# Side-chain replacements in a nanobody against SixA

The target was the bacterial phosphohistidine phosphatase SixA.

Target sequence: MRELYLLRHAKSSWDDPALADHDRPLSGRGERAAPLMGRYMAEQGLFPDHVLVSPARRTRRTWKLLASELGQGYSEAEFHDDIYNASADRLLTLLRQVPDDVARVLLVGHNPGLEDLASSLADEDSDADAAARMREKYPTAALACFEVQEQWSALDHGTACLTRFVVPRALEMDAE

Starting nanobody, numbered sequentially along the chain: EVQLVESGGGLVQAGGSLRLSCVASGITIKYRAMAWYRQPPGNERDWVATIVGSHTDYADSVKGRFTVSRDNAKNTLYLQMNSLEPEDTATYYCWDEFREIWGQGTLVTVSS

Backbone model:
Amino acid sequence: MRELYLLRHAKSSWDDPALADHDRPLSGRGERAAPLMGRYMAEQGLFPDHVLVSPARRTRRTWKLLASELGQGYSEAEFHDDIYNASADRLLTLLRQVPDDVARVLLVGHNPGLEDLASSLADEDSDADAAARMREKYPTAALACFEVQEQWSALDHGTACLTRFVVPRALEMDAE
Amino acid sequence: EVQLVESGGGLVQAGGSLRLSCVASGITIKYRAMAWYRQPPGNERDWVATIVGSHTDYADSVKGRFTVSRDNAKNTLYLQMNSLEPEDTATYYCWDEFREIWGQGTLVTVSS
């Protein structure tokens, strides 16, 4: 059985309008949310074997902060231009190229392509509450977790089971 | 074991050019976020340039004069430095952003 984790980058800053979109940094809220999501993943045993990250500053920083909480032994990230502001179809094409012996993939990307992909992948056996929350809003630093029954090359509309949808705000409320 | 080894430094006259190399082992630089930094004598390390995917970015002081690139077949990062000025005198380091690993550095001296 294969697992797919889709992470939207943490909240970015709009404070410097002279910066190109690719170069926008995380906001203070984003700097706090990313490690919180990493701690959640470590506590739940969600350790990716293959990590695909957009090269944008906000996605690189999100991964760096999250990875610091995963400890040692996780797979290092690959930075792929094809993820930057990618459509759902482009993301799907990239995921279909993942070698079949990879068990757990994390992809760190951008909306709307990421949320469109997540909504398209979810099958009828998906957790109903998670699917409803995901379709209502896919906020920054949100994490969707899927079980993938088939080979990566067979990934398509309705072929994955959404098991979790986790947002940083829910974890902040639980941290007390 | 991951190693980054810089080379290509030396003495050059103002207005001249140099190409620095950073040979990587233990990682595949194609998918890495890599950077050049420099440390002028008696000063802190300053960021020079970054390359990740096809995206490059430069410090204002070197923009238009320096070019970062890589050769994936040779697993080597380059810094082409043109129109060198005495203020470019420094030890130059390559850097892997996520491993947080420095090379040993290569000295560039620009004479007036």

All structures and binding effects described here were computed, not measured.

## CDR1 and CDR2 beside the acidic residues

The first variant was R32Q/D57T. Binder R32 had packed on target E76 and formed a salt bridge with it, while binder D57 lay near the like charge of target D23. The variant was predicted to outperform the starting design in binding, and both replacements were kept. Q32 hydrogen-bonded to target E76 and the backbone of A77, and T57 only grazed D23. Binder F98 also shifted from target R60 and F79 toward A67. Relief of charge repulsion and the new backbone bond were both plausible, inseparable contributors.

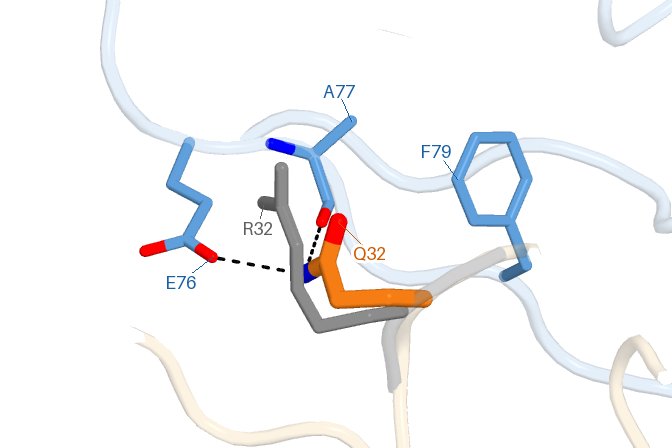
R32Q beside target E76, A77 and F79, with the old side chain gray, the new one orange and target residues blue. These views use one predicted model apiece and draw its polar contacts as dashes; the discussion ignores those that don't recur across predictions.

## CDR3 against the helix

F98H replaced a binder ring that rested on target W63, K64, A67 and Y74. The binder was now expected to grip far more loosely than the best design so far. H98 packed on and hydrogen-bonded to W63 but lost the other three contacts. A smaller, polar ring apparently suited this largely nonpolar patch poorly.

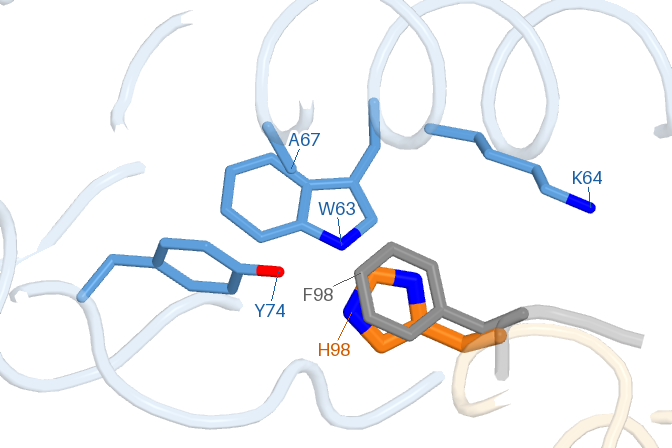
F98H with target W63, K64, A67 and Y74.

## CDR1 and CDR2 along the strand

In Y31F/G53N, binder Y31 had packed on target E78 and H80 and made a backbone-to-backbone hydrogen bond with F79, while binder G53 had hardly reached D81. Predicted affinity was reduced. F31 only brushed target A77 and F79. N53 packed on F79 and D81 and bonded to the F79 backbone, but binder Q32 lost its bond to A77 and binder S54 its backbone bond to D81. Either replacement could have disturbed the fit along the strand.

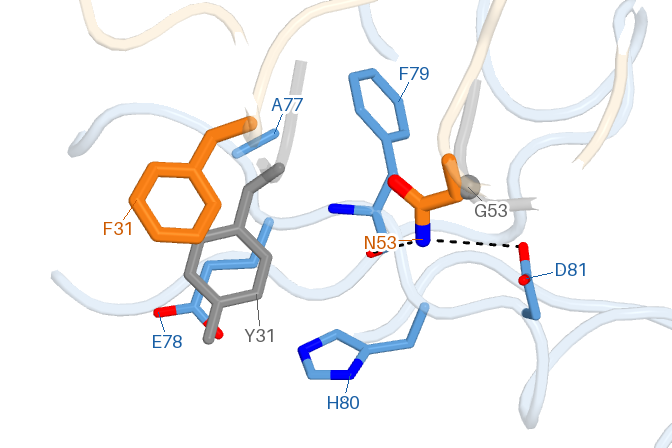
Y31F/G53N with target A77, E78, F79, H80 and D81.

V52L/S54N changed binder V52, which sat against target P55, R60 and F79, and binder S54, which made two hydrogen bonds to target D81. The modelled association deteriorated sharply. No reliable pose emerged, so new contacts could not be read. Both side chains had grown, and crowding was a possible but untested cause.

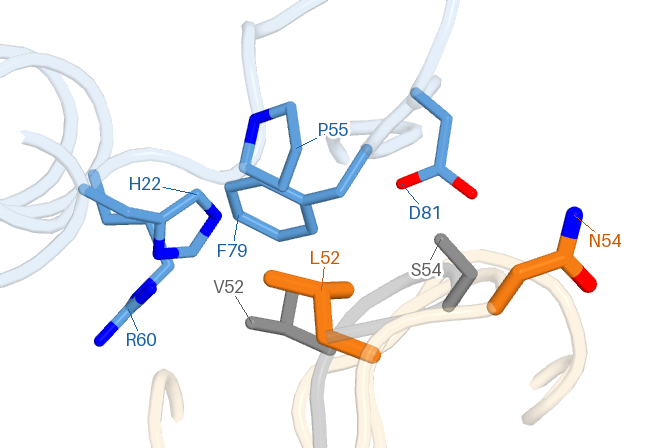
V52L/S54N with target H22, P55, R60, F79 and D81.

V52A/G53T shortened the same valine and added a side chain at binder G53, on the fringe of target D81. Its predicted binding fell far below that of the best design so far. Again the binder could not be placed with confidence. Alanine may have underfilled the valine's site, or threonine may have strained a loop that needed glycine's flexibility.

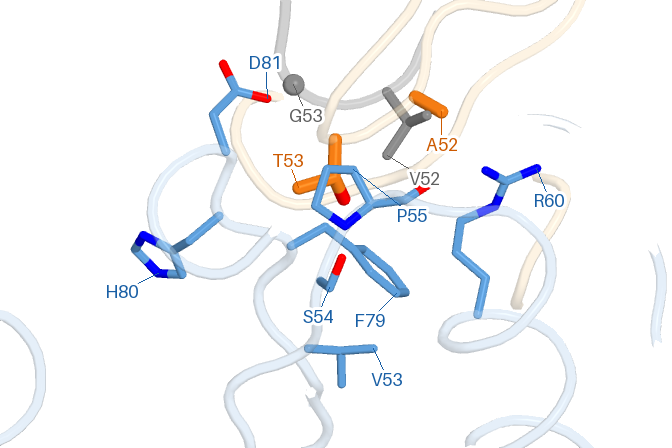
V52A/G53T laid onto the earlier design's pose, with target P55, R60, F79 and D81 among the residues drawn.

Y31W/H55F replaced binder Y31, lying on target E78 and H80, and binder H55, which touched only target H22. The binder was expected to hold the target more tightly, and this variant became the best design so far. W31 preserved the tyrosine's packing and the backbone bond to F79. F55 kept H22 and added target P55 and Y84. That wider nonpolar contact was the visible gain, although the larger indole at 31 may also have helped.

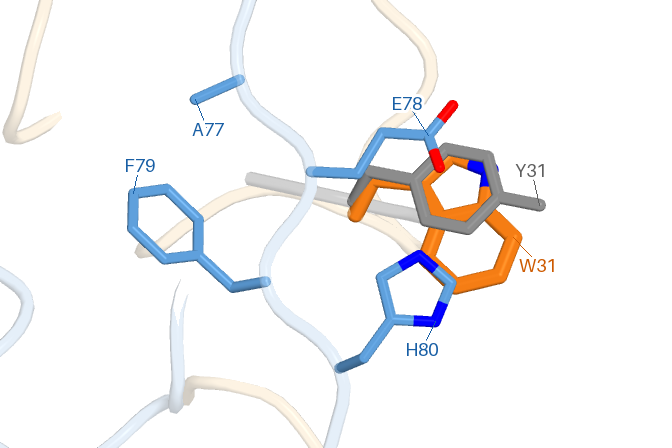
Y31W with target A77, E78, F79 and H80.

## The charged residues of CDR3

E97L removed a binder carboxylate that formed a salt bridge with target R60, at a position also joined to target K64 by a backbone hydrogen bond. Computed affinity dropped. L97 kept the backbone bond but could not pair with the arginine, and binder Q32 lost both its hydrogen bonds. Binder A33 and F98 gained packing on target F79, which apparently did not make up for the missing charge pair and bonds.

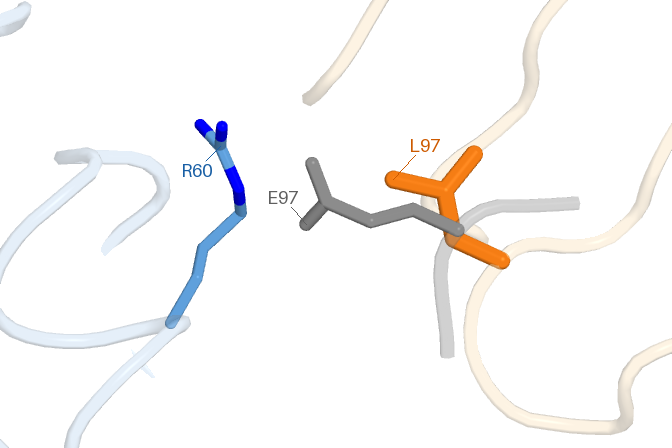
E97L with target R60.

R99L/E100N neutralized two binder residues. R99 had packed and formed a salt bridge with target E76, and E100 had done the same with target K64. The association appeared to weaken in the prediction. Neither new side chain held a steady contact, and binder Q32 again lost both bonds. Losing the complementary charges was the likely cost, though the share of each was unknown.

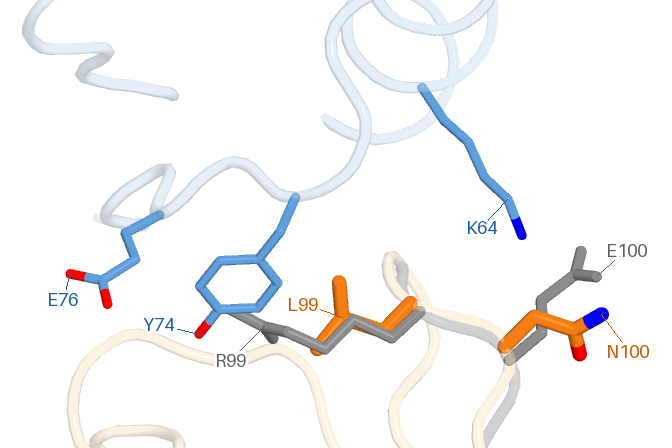
R99L/E100N with target K64, Y74 and E76.

## The two phenylalanine sites

F55Y/F98Y added a hydroxyl to two binder rings, F55 on target H22, P55 and Y84, and F98 on target W63, K64, A67 and Y74. The variant was predicted to underperform the best design so far by a wide margin. Y55 kept the same three partners. Y98 hydrogen-bonded to Y74 and reached E76 but left K64, while binder Q32 lost its bond to E76. These shifts hardly explained so large a loss, and the cost of burying a hydroxyl at either site remained a guess.

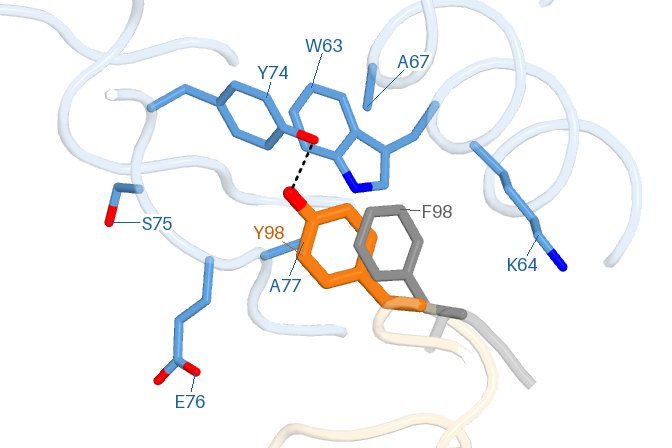
F98Y with target W63, K64, A67, Y74, S75, E76 and A77.

## The edge of CDR1

K30R exchanged one positive side chain for another at a binder position without lasting target contact. The expected grip was about as tight as before, and the replacement was not kept. R30 likewise found no partner. Binder Q32 lost its bond to target E76, suggesting that this bond mattered little by itself.

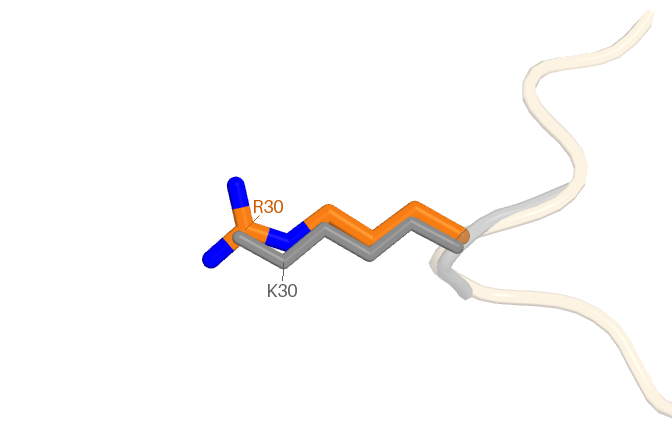
K30R, with no target residue near enough to be drawn.

## CDR2 and the region around target P55 and R60

F55L/E97Q altered the binder ring on target H22, P55 and Y84, along with the glutamate paired with target R60. Predicted affinity was greatly reduced. L55 retained H22 and P55 but did not reach Y84. Q97 kept the backbone bond to K64 and offered R60 a neutral hydrogen bond in place of the salt bridge, while binder Q32 lost both its bonds. Each replacement thus gave up an interaction, and both may have contributed.

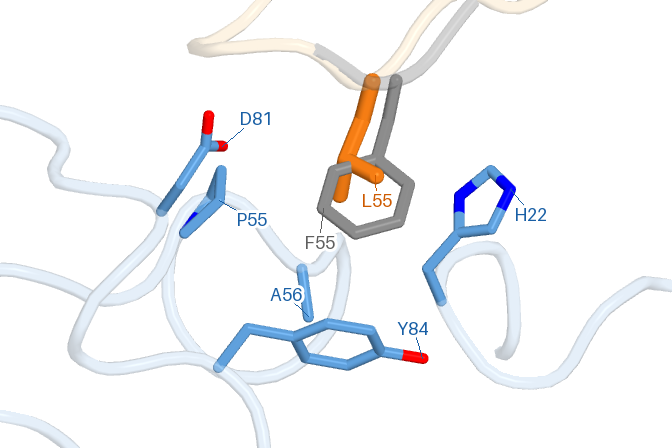
F55L with target H22, P55, A56, D81 and Y84.

V52Y/E97D changed two binder residues that met target R60: V52, which also packed on P55 and F79, and the salt-bridging E97. The computed association worsened severely, and no trustworthy pose was found. Tyrosine may have been too bulky for the valine's site. Aspartate preserved the charge but, being one carbon shorter, may have fallen short of R60.

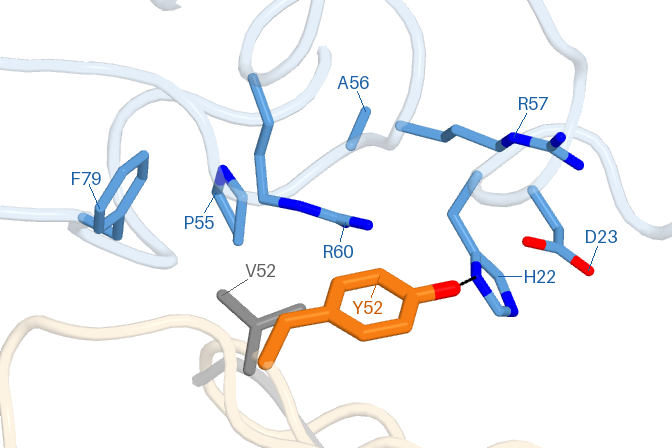
V52Y with target H22, D23, P55, A56, R57, R60 and F79.

F55K alone put a flexible, charged chain in place of the binder ring on target H22, P55 and Y84. Its binding was predicted to trail the best design so far by a long way. K55 touched only H22 and formed no salt bridge, despite nearby target D23 and D81. This single replacement suggested that the site favored nonpolar packing over a positive charge.

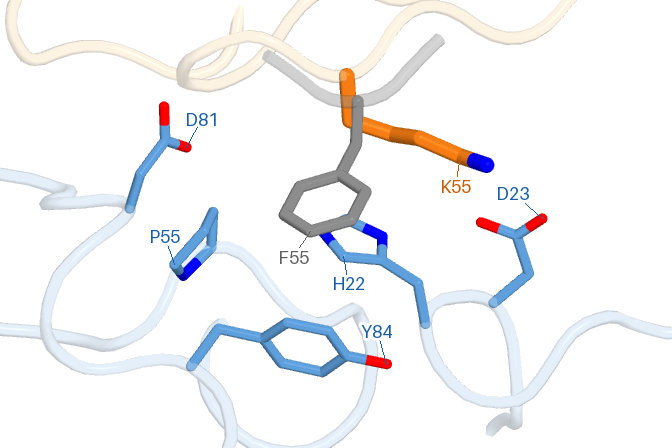
F55K with target H22, D23, P55, D81 and Y84.

F55I/R99D replaced the same ring and reversed the charge of binder R99, the partner of target E76. The binder was expected to hold on much more loosely. I55 packed on target H22 and P55 but, like leucine, missed Y84, and D99 had no stable contact. An aliphatic chain seemed unable to cover the ring's whole site, and aspartate may also have been repelled by E76.

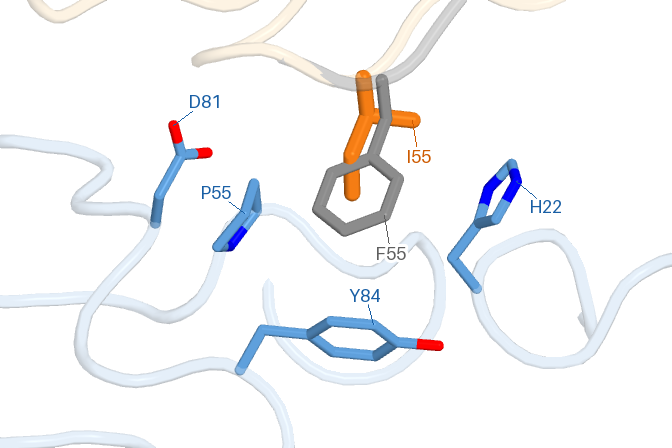
F55I with target H22, P55, D81 and Y84.

F55Q/T57Y changed binder F55 again, together with binder T57, which by then rested on target D23. Modelled affinity fell steeply. Q55 retained only target H22, while Y57 left D23 to pack on and hydrogen-bond to H22. The resemblance to F55K pointed to lost packing on P55 and Y84, although Y57 could have added a penalty.

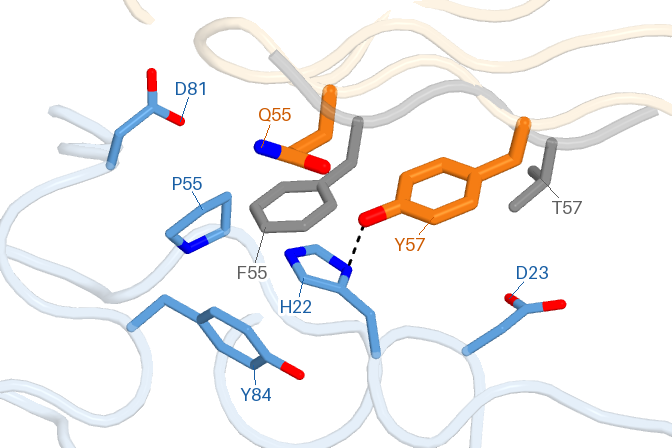
F55Q/T57Y with target H22, D23, P55, D81 and Y84.

## Between the helix and target F79

F98M put a flexible, nonpolar chain in place of the binder ring on target W63, K64, A67 and Y74. The predicted association improved, and this variant became the best design so far. M98 kept K64 but traded the other three partners for R60 and F79. Binder A33 also regained packing on F79, while Q32 lost its bond to E76. Methionine probably fitted between helix and strand better than the rigid ring, without the polar groups of histidine or tyrosine.

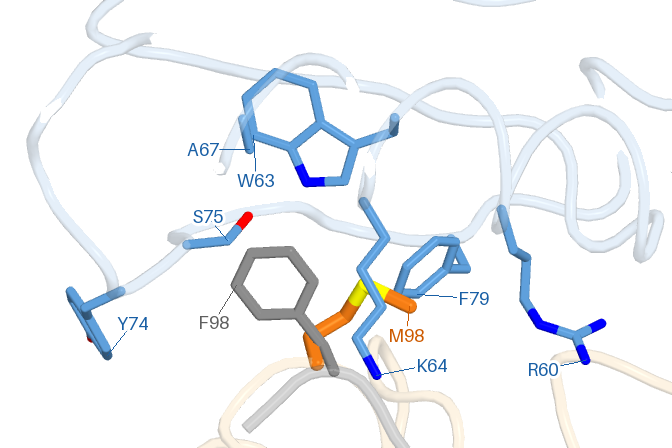
F98M with target R60, W63, K64, A67, Y74, S75 and F79.

A33N/E97D changed binder A33, now against target F79, and binder E97, paired with target R60. The variant was predicted to bind far less well than the best design so far, and it gave no dependable pose. Both variants containing E97D behaved this way, consistent with a need for glutamate's reach. Neither isolated it, however, and a larger, polar residue against F79 could also have been responsible.

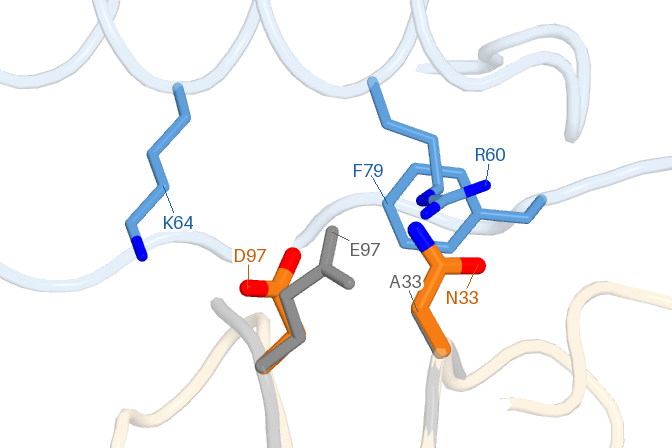
A33N/E97D laid onto the earlier design's pose, with target R60, K64 and F79.

## What the predictions favor on SixA

The best design overall carried Y31W/R32Q/H55F/D57T/F98M. Its predicted binding was far better than that of the starting design, and its interface was modelled with confidence.

Final sequence: EVQLVESGGGLVQAGGSLRLSCVASGITIKWQAMAWYRQPPGNERDWVATIVGSFTTYADSVKGRFTVSRDNAKNTLYLQMNSLEPEDTATYYCWDEMREIWGQGTLVTVSS

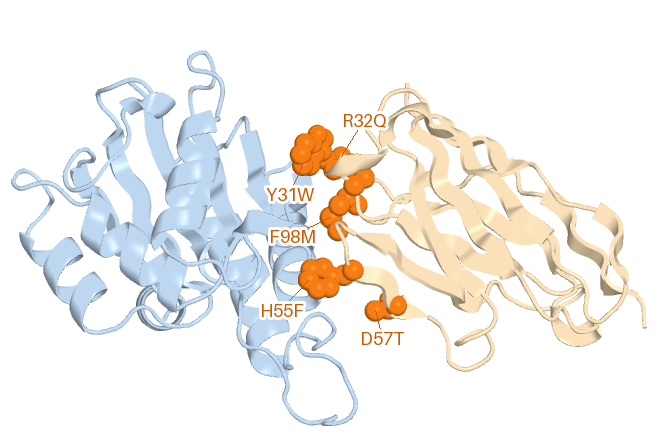
The final complex, with the target pale blue, the binder pale orange and the side chains that differ from the start as orange spheres.

The predictions favored a nonpolar center around target F79, formed by binder A33, V52 and a flexible methionine at 98. At binder 55 they favored phenylalanine, spanning target H22, P55 and Y84. Along the target strand, the preferred arrangement had binder W31 on E78 and H80 with its backbone bonded to F79, Q32 bonded to the A77 backbone, and S54 bonded to D81.

The favored charges complemented the target: binder E97 with R60, binder E100 with K64, and neutral T57 beside D23. Binder R99 had paired with target E76 earlier but showed no such contact in the final model, so its role was less certain.

The predictions argued most directly against lysine at binder 55, histidine at 98 and loss of the acid at 97. With less certainty, because these replacements came in pairs, they also disfavored resizing V52, enlarging G53 or A33, shortening E97, neutralizing 99 and 100 together, and putting aliphatic or polar residues in place of F55.